# Antibody Fv designs against a DUF1904 family protein

The target was a DUF1904 family protein from a Chloroflexota bacterium.

Target sequence: MIFVDYLGSADRLAQVREVVKREVAASLRVPAQQVAVRRVVTEDGGDEIELWIELSTDEQLYRLGRQLAQRISAGLRPEGSGPNVWVMYRVVPLSHAFLNGDPRGRGTASLE

Starting Fv, numbered sequentially within each chain: VH: QVQLVQSGAEVKKPGASVKVSCKASGYGATERTIHWVRQAPGQGLEYMGWIKLLEGYTNYAQKFQGRVTMTRDTSISTVYMEVRRLRSDDTAVYYCATEHFGLDVWGQGTLVTVSS VL: DIVMTQSPSSLSASVGDRVTITCRASQNIFDDLHWYQHEPGKAPKLLIYAADKLQGGVTSRFSGSGSGTDFTLTISTLQPEDFATYYCLQSYEQLLTFGGGTKVDIK

The predicted pose of the binder on its target:
């Protein structure tokens, strides 16, 4: 499961989820159901779109970060119209994330 | 840095199955997506699909849906590509390749000959 | 699927000629376009990645240009070893797509 935090208005959530799931899944080569987009409510309630996307490695960030941000912005701002889109990344190695006590990546699976 | 080594050539009869292996080695190999590409004699390069070595996720090109299965064994850093119900037009050299910027590292290729 | 239309399908040229090969995508693929050289009996060789970036170890006679839907591979001064088939590849979406290829014959 790849987590994406969306900070922005509730009425854009469906659009944001559709675009972000499609573009993240394509770039990272994972099934779309492995991308979870969650809305985070803030007191300010600004009108911009702010996205925090979980990546597994610095290599992914270096290779994909700019292109993925461009794809998402194009999808959310057709013809350059609409709110500003911020895309930020969090790098969380699969071996540093746990599901019910087990490492998510089983990234040392070659060591099992 | 990453290296891909494939299994040897195979000769099969129509209706049989073939399973080609691709062993990945080197730093970062287990985190890579492994793509499969084939070339039949006198034809262009044909994309077949991909498998994630670590997670095991797969995606197959529409032409190969239902006939191709990709699997992996993470303990030996190896992926497998199986084609079932072989036909004579499945005769080709089959390549595995890893993705970084494009398909940058390729296996040596595996000739599969389907003949009666 | 994204369709990659490559042209010409074949060409003949002399050593020293400038050769241009084009590739057109059926939709915007940004710069997710790569160029390969393929010789029979060998694995394909990556020449240009991300539309215009030269792969390490590849001679600077090769260059790429374009973005969006229209892309070009250029061989500035054709050499005898450049006799091969050339392919473009998009990696924008989940499933990748090759162009039909361009066979370059040296006269």
């Amino acid at each position: 499961m790849i987590f994406v935090d969306y900070l922005g208005s509730a009425d854009r959530l469906a659009q944001v989820r559709e675009v972000v799931k499609r573009e993240v899944a394509a770039s990272l080569r994972v099934p779309a159901q492995q991308v979870a987009v969650r809305r985070v409510v803030t007191e300010d309630g600004g009108d911009e779109i702010e996205l925090w996307i979980e990546l597994s490695t610095d290599e992914q960030l270096y290779r994909l970060g700019r292109q993925l941000a461009q794809r998402i912005s194009a999808g959310l701002r057709p013809e350059g119209s609409g709110p500003n889109v911020w895309v930020m990344y969090r790098v969380v190695p699969l071996s540093h994330a746990f599901l019910n006590g087990d490492p998510r990546g089983r990234g040392t699976a070659s060591l099992e | 840095q990453v290296q891909l080594v494939q299994s040897g050539a195979e000769v099969k009869k129509p209706g049989a199955s073939v399973k080609v292996s691709c062993k990945a080695s080197g730093y970062g190999a287990t985190e890579r997506t492994i793509h499969w590409v084939r070339q039949a004699p006198g034809q262009g390069l044909e994309y077949m699909g991909w498998i994630k070595l670590l997670e095991g996720y797969t995606n197959y090109a529409q032409k190969f849906q239902g006939r191709v299965t990709m699997t992996r064994d993470t303990s030996i850093s190896t992926v497998y590509m199986e084609v079932r119900r072989l036909r004579s037009d499945d005769t080709a050299v089959y390549y595995c390749a890893t993705e970084h910027f494009g398909l940058d590292v390729w296996g040596q290729g595996t000739l599969v000959t389907v003949s009666s | 699927d994204i369709v990659m239309t490559q042209s010409p399908s074949s060409l003949s040229a002399s050593v020293g000629d400038r050769v241009t090969i084009t590739c057109r995508a059926s939709q915007n693929i940004f710069d997710d376009l790569h160029w390969y050289q393929h010789e029979p009996g060998k694995a394909p060789k990556l020449l240009i990645y991300a539309a215009d970036k030269l792969q390490g170890g590849v001679t600077s006679r090769f260059s790429g240009s374009g973005s969006g839907t229209d892309f070009t591979l250029t061989i500035s001064t054709l050499q005898p070893e450049d006799f091969a088939t050339y392919y473009c590849l998009q990696s924008y979406e989940q499933l990748l797509t090759f162009g039909g290829g361009t066979k370059v014959d040296i006269k």

All structures and effects reported here came from computational prediction, not measurement.

## Design 1

VH His100Gly replaced a CDR-H3 residue that hydrogen-bonded to target Glu59 and lay against Arg63. Predicted binding was stronger, and this design became the parent. The glycine backbone hydrogen-bonded to Arg63, perhaps because removing the ring allowed a closer approach.

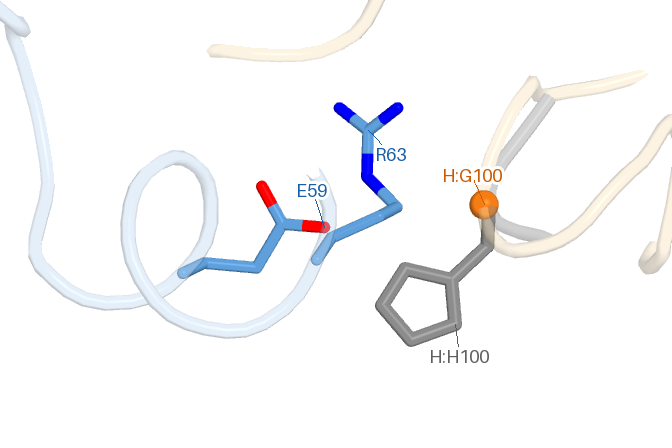
VH His100Gly (old side chain gray, new orange) with target Glu59 and Arg63 (blue). In every panel, a dashed line is a polar contact in that particular model; the text follows the consensus of the predictions, so the two can differ.

## Design 2

VH Thr33Tyr and Phe101Gln were combined with VL Phe30Trp and Ser91Tyr. Thr33 and Ser91 had contacted target Arg29, Phe101 Tyr62 and Arg63, and Phe30 Arg71 and Ala74. The set was expected to reduce affinity sharply. No reliable complex emerged; crowding around Arg29 was one possible cause.

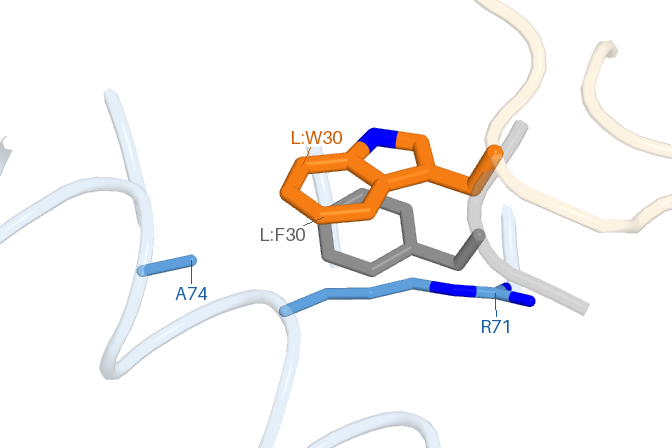
VL Phe30Trp with target Arg71 and Ala74.

## Design 3

VL Asp32Tyr replaced the CDR-L1 salt-bridge partner of target Arg71. Predicted binding was much weaker. Tyrosine hydrogen-bonded to target Glu23 and Ser27, but the Fv moved and VH Tyr57 left target Val30 and Pro31, suggesting that the ring was too large.

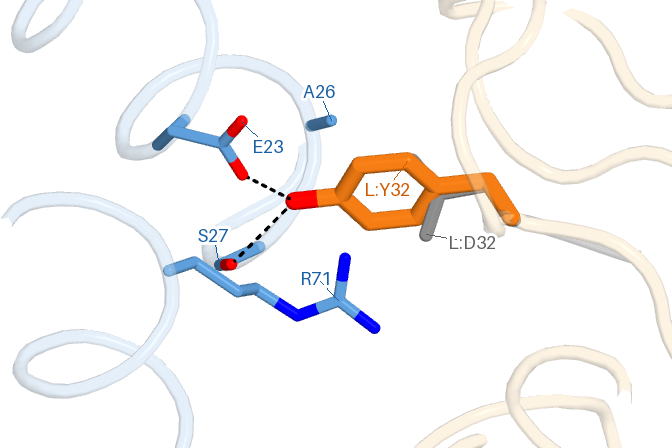
VL Asp32Tyr, the old binder overlaid on the new pose, with target Glu23, Ala26, Ser27 and Arg71.

## Design 4

VL Leu96Tyr enlarged a CDR-L3 residue that only grazed target Arg29. It was expected to hurt considerably. Tyrosine gained a hydrogen bond to Arg29, but its bulk apparently displaced the Fv, and CDR-H2 lost contacts with target Gln34 and Leu94.

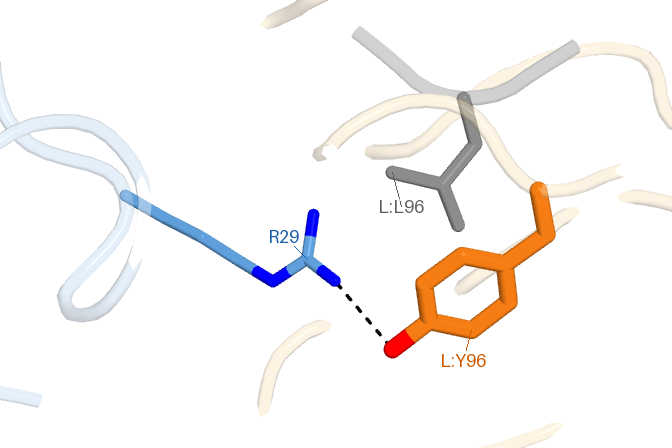
VL Leu96Tyr with target Arg29.

## Design 5

VH Glu31Asp, Glu99Asp and Gly100Asp accompanied VL Leu96Ile. Glu31 had brushed target Thr57, Glu99 had paired with Arg29, Gly100 had bonded to Arg63, and Leu96 had grazed Arg29. A large loss of affinity was expected. The Arg29 salt bridge survived, but Asp100 sat against target Glu59, making charge repulsion a plausible contributor.

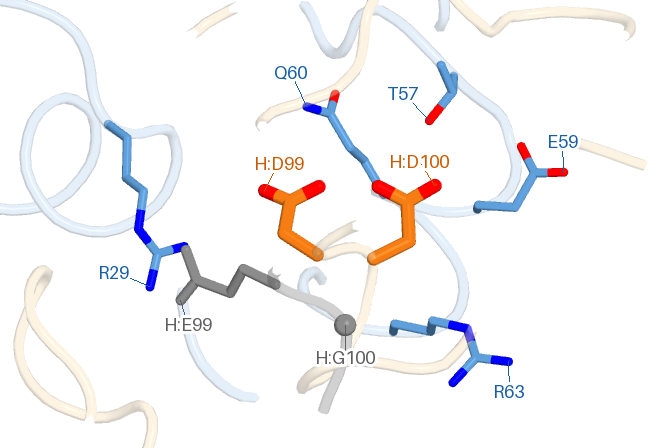
VH Gly100Asp and Glu99Asp with target Arg29, Glu59 and Arg63.

## Design 6

VH Tyr57Phe was paired with VL Asp32Leu. Tyr57, in CDR-H2, had covered target Val30 and Pro31 and hydrogen-bonded to Gln34, while Asp32 had paired with Arg71. The substitutions were expected to enhance affinity and were carried forward. Phe57 kept the packing without the hydrogen bond, and Leu32 rested on target Gln67 and Arg71. Nonpolar contact may have sufficed at both sites, since polar groups are costly to bury.

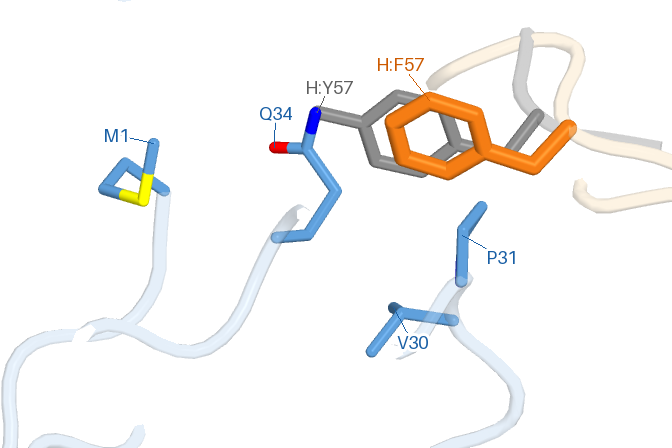
VH Tyr57Phe with target Val30, Pro31 and Gln34.

## Design 7

VH Leu54Pro and VL Phe30Pro replaced residues lying against target Ala109 and against Arg71 and Ala74, respectively. Predicted binding was weaker than the parent's. The pose changed, with Pro54 meeting target Leu94 and Pro30 making no stable contact. Lost packing or altered loop shape could have been responsible.

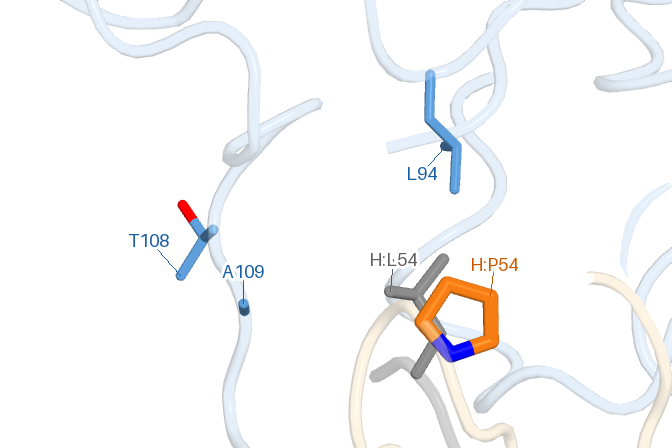
VH Leu54Pro with target Leu94, Thr108 and Ala109.

## Design 8

VH Phe57Ile was combined with VL Tyr92Arg. Phe57 had covered target Val30, Pro31 and Gln34; Tyr92, in CDR-L3, had bonded to Glu23 and lain against Arg71. The pair was expected to hurt badly. Arg92 formed a salt bridge with Glu23 but approached target Arg22 and Arg71, where repulsion probably outweighed that gain. Ile57 also gave up Val30 and Gln34.

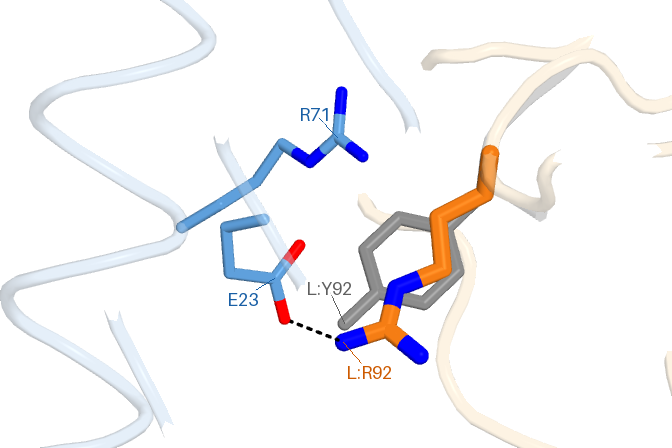
VL Tyr92Arg with target Glu23 and Arg71.

## Design 9

VH Lys52Arg replaced a CDR-H2 residue that touched target Arg29 and hydrogen-bonded to the Leu28 backbone. Predicted binding was essentially unchanged, so the parent stayed. Arginine still touched Arg29 but lacked the hydrogen bond, which apparently contributed little.

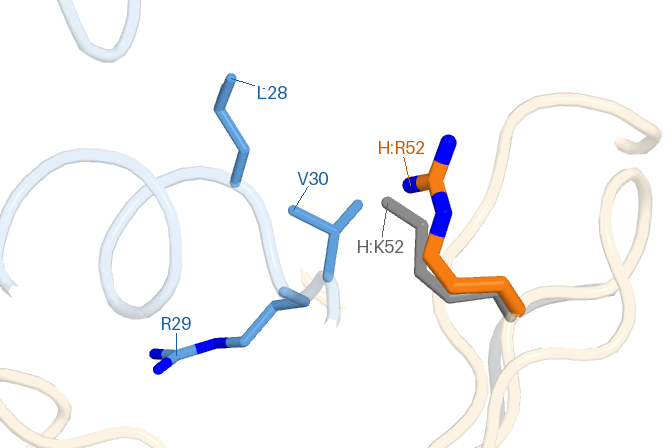
VH Lys52Arg with target Leu28, Arg29 and Val30.

## Design 10

VH Thr33Trp and VL Ser91Leu enlarged residues that met target Arg29, through packing and a backbone hydrogen bond respectively. Predicted binding was far weaker, and the complex could not be modelled reliably. Design 2 had enlarged the same positions, which suggested that at least one had little spare room.

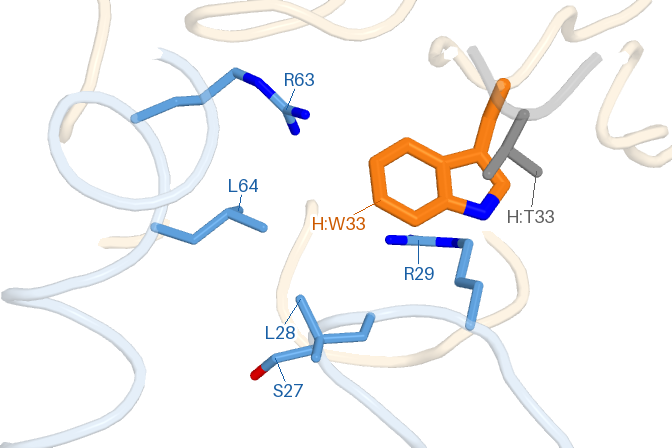
VH Thr33Trp with target Ser27, Leu28, Arg29 and Arg63.

## Design 11

VH Gly26Arg, Gly28Thr and Thr33Pro, all in CDR-H1, accompanied VH Lys52Arg. Neither glycine had touched the target steadily; Thr33 and Lys52 had contacted target Arg29, and Lys52 also Leu28. The combination was expected to help and became the parent.

Pro33 kept the Arg29 contact, Arg52 bonded to the Leu28 backbone and touched Val30, and Thr28 skimmed target Ser110 and Glu112. Arg26 made no steady contact. VH Glu31 now reached target Ser56 and Gln60, and VH Arg32 formed a salt bridge with Glu59. Because Lys52Arg alone had been neutral, a reshaped CDR-H1 was a likely explanation.

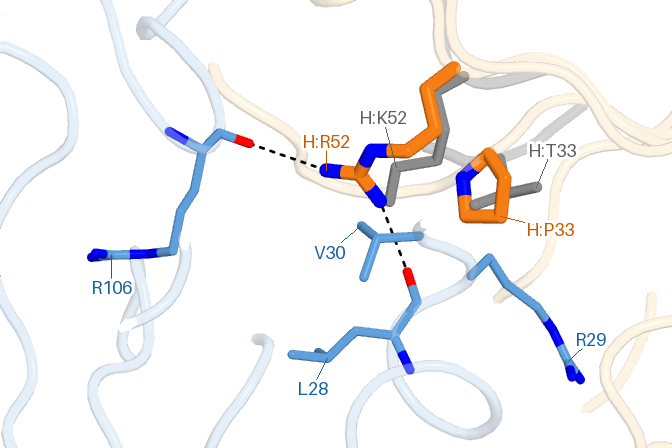
VH Lys52Arg and Thr33Pro with target Leu28, Arg29 and Val30.

## Design 12

VH Glu55Arg changed a residue without stable target contact, and VL Leu32Ala shortened one lying on target Gln67 and Arg71. Together they were expected to reduce affinity. The Fv shifted, leaving Arg55 just touching target Gln34 and Ala32 just touching Gln67. Losing the leucine's packing may have contributed.

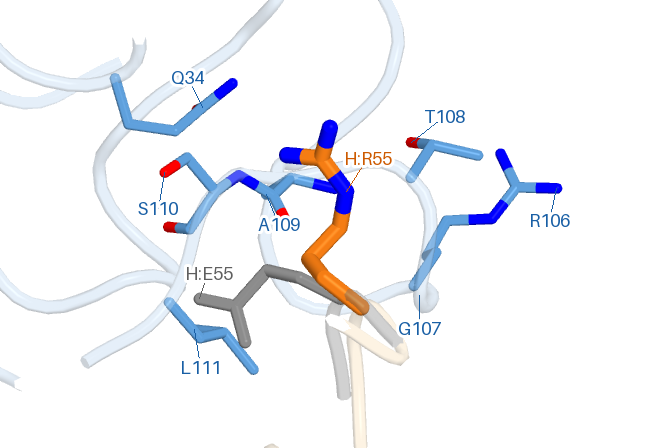
VH Glu55Arg with target Gln34 and Arg106 through Leu111.

## Design 13

VH Arg26Gly, Pro33Thr and Gly100His restored starting residues, alongside VL Leu32Glu. Arg26 had made no steady contact, while Pro33 had met target Arg29, Gly100 Arg63, and Leu32 Gln67 and Arg71. Predicted binding weakened. His100 bonded to target Glu59 and Glu32 paired with Arg71, but the pose moved and the contacts CDR-H1 had gained with Ser56, Glu59 and Gln60 disappeared, which may have outweighed the new bonds.

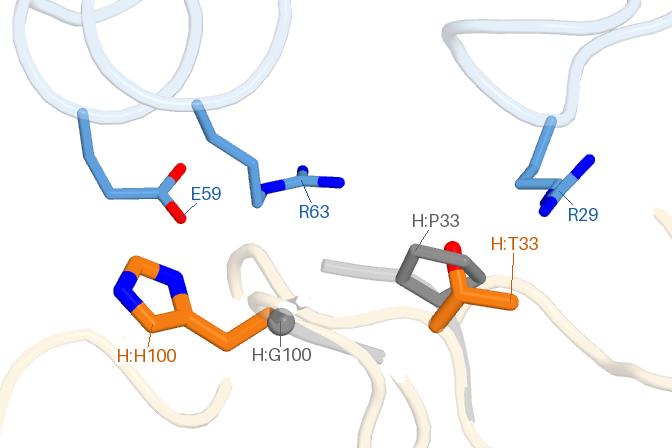
VH Gly100His and Pro33Thr with target Arg29, Glu59 and Arg63.

## Design 14

VH Phe101Asp removed a CDR-H3 ring that rested on target Tyr62 and Arg63. It was expected neither to help nor to hurt, and was not kept. Aspartate touched only Arg63, whose positive charge perhaps offset the lost packing.

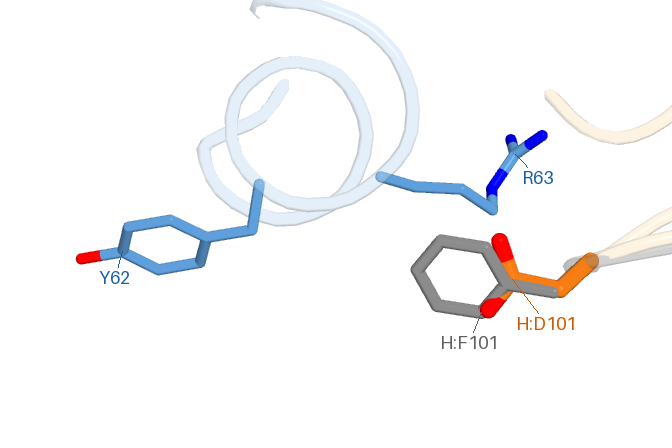
VH Phe101Asp with target Tyr62 and Arg63.

## Design 15

VH Leu54Asn made a CDR-H2 residue lying against target Thr108 polar. Little change in affinity was expected, and the parent stood. Asparagine merely brushed target Gly107, suggesting that this loop contact was dispensable.

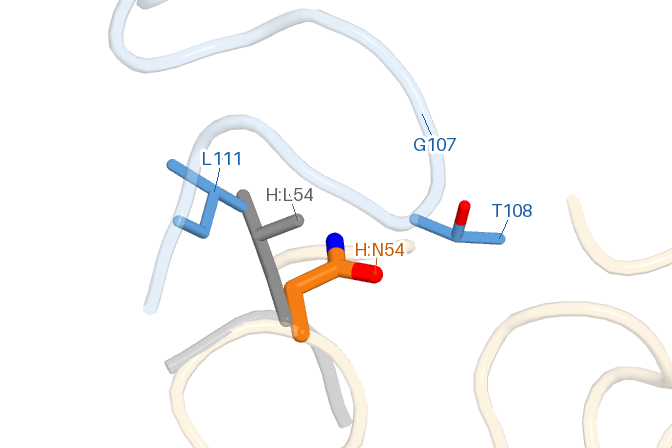
VH Leu54Asn with target Gly107, Thr108 and Leu111.

## Design 16

VH Tyr27His was paired with VL Phe30Leu. Tyr27 had skimmed target Ser110 and Glu112, and Phe30 had covered Arg71 and Ala74. Predicted binding stayed about level, and neither substitution was kept. His27 remained peripheral, while Leu30 lay on target Gln70 and Arg71, apparently an adequate nonpolar replacement.

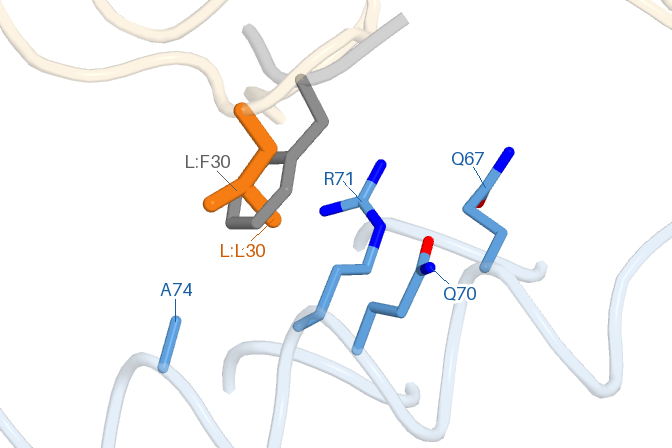
VL Phe30Leu with target Gln70, Arg71 and Ala74.

## Design 17

VH Trp50Met and Phe101Tyr were combined with VL Ser91Asp and Tyr92Phe. Trp50 had contacted target Arg29 and Val30, Phe101 Tyr62 and Arg63, Ser91 Arg29, and Tyr92 Glu23 and Arg71. The set was expected to leave affinity about the same and was not adopted. Met50 barely reached Arg29, Tyr101 touched only Arg63, and Phe92 lost the Glu23 bond. However, Asp91 and Phe92 kept their backbone hydrogen bonds, and VH Phe57 gained contact with Arg29 and Val30, possibly compensating.

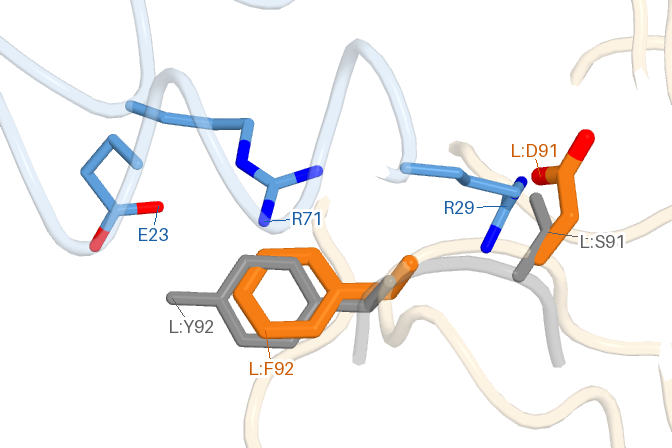
VL Tyr92Phe and Ser91Asp with target Glu23, Arg29 and Arg71.

## Final design and target preferences

Design 11 was the best overall, with a confidently modelled interface and much stronger predicted binding than the starting Fv. It carried VH Gly26Arg, Gly28Thr, Thr33Pro, Lys52Arg, Tyr57Phe and His100Gly, and VL Asp32Leu.

Final sequence: VH: QVQLVQSGAEVKKPGASVKVSCKASRYTATERPIHWVRQAPGQGLEYMGWIRLLEGFTNYAQKFQGRVTMTRDTSISTVYMEVRRLRSDDTAVYYCATEGFGLDVWGQGTLVTVSS VL: DIVMTQSPSSLSASVGDRVTITCRASQNIFDLLHWYQHEPGKAPKLLIYAADKLQGGVTSRFSGSGSGTDFTLTISTLQPEDFATYYCLQSYEQLLTFGGGTKVDIK

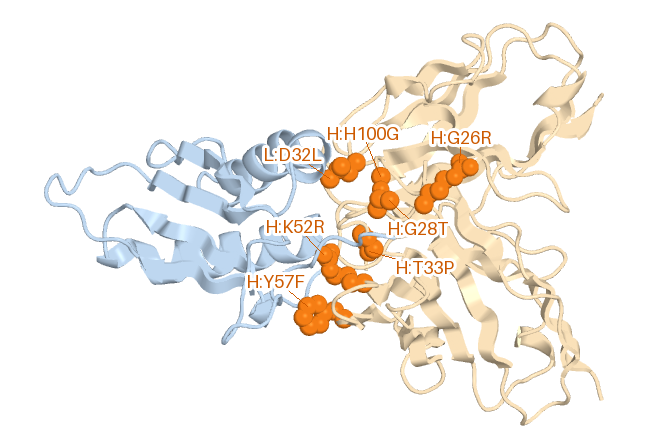
The final complex, with the target pale blue, the binder pale orange and side chains that differ from the start as orange spheres.

The predictions favored a close fit around target Arg29, with an acidic partner at VH 99, compact residues at VH 33 and VL 91, and backbone hydrogen bonds from CDR-L3. Along the helical stretch from target Glu59 to Arg63, they favored glycine at VH 100, and the best design had arginine at VH 32 opposite Glu59.

Target Arg71 was best served by nonpolar packing: leucine at VL 32, phenylalanine or leucine at VL 30, and an aromatic ring at VL 92. Phenylalanine at VH 57 suited target Pro31 and Gln34. Most of these preferences came from combined substitutions and were therefore tentative. VH 54 and 101 tolerated polar residues.

The clearest things to avoid were tyrosine at VL 32 or 96 and bulky residues at VH 33 and VL 91 together. The predictions also argued against placing an acid beside target Glu59 or a base beside Arg71, and against new hydrogen bonds that came at the cost of displacing the Fv.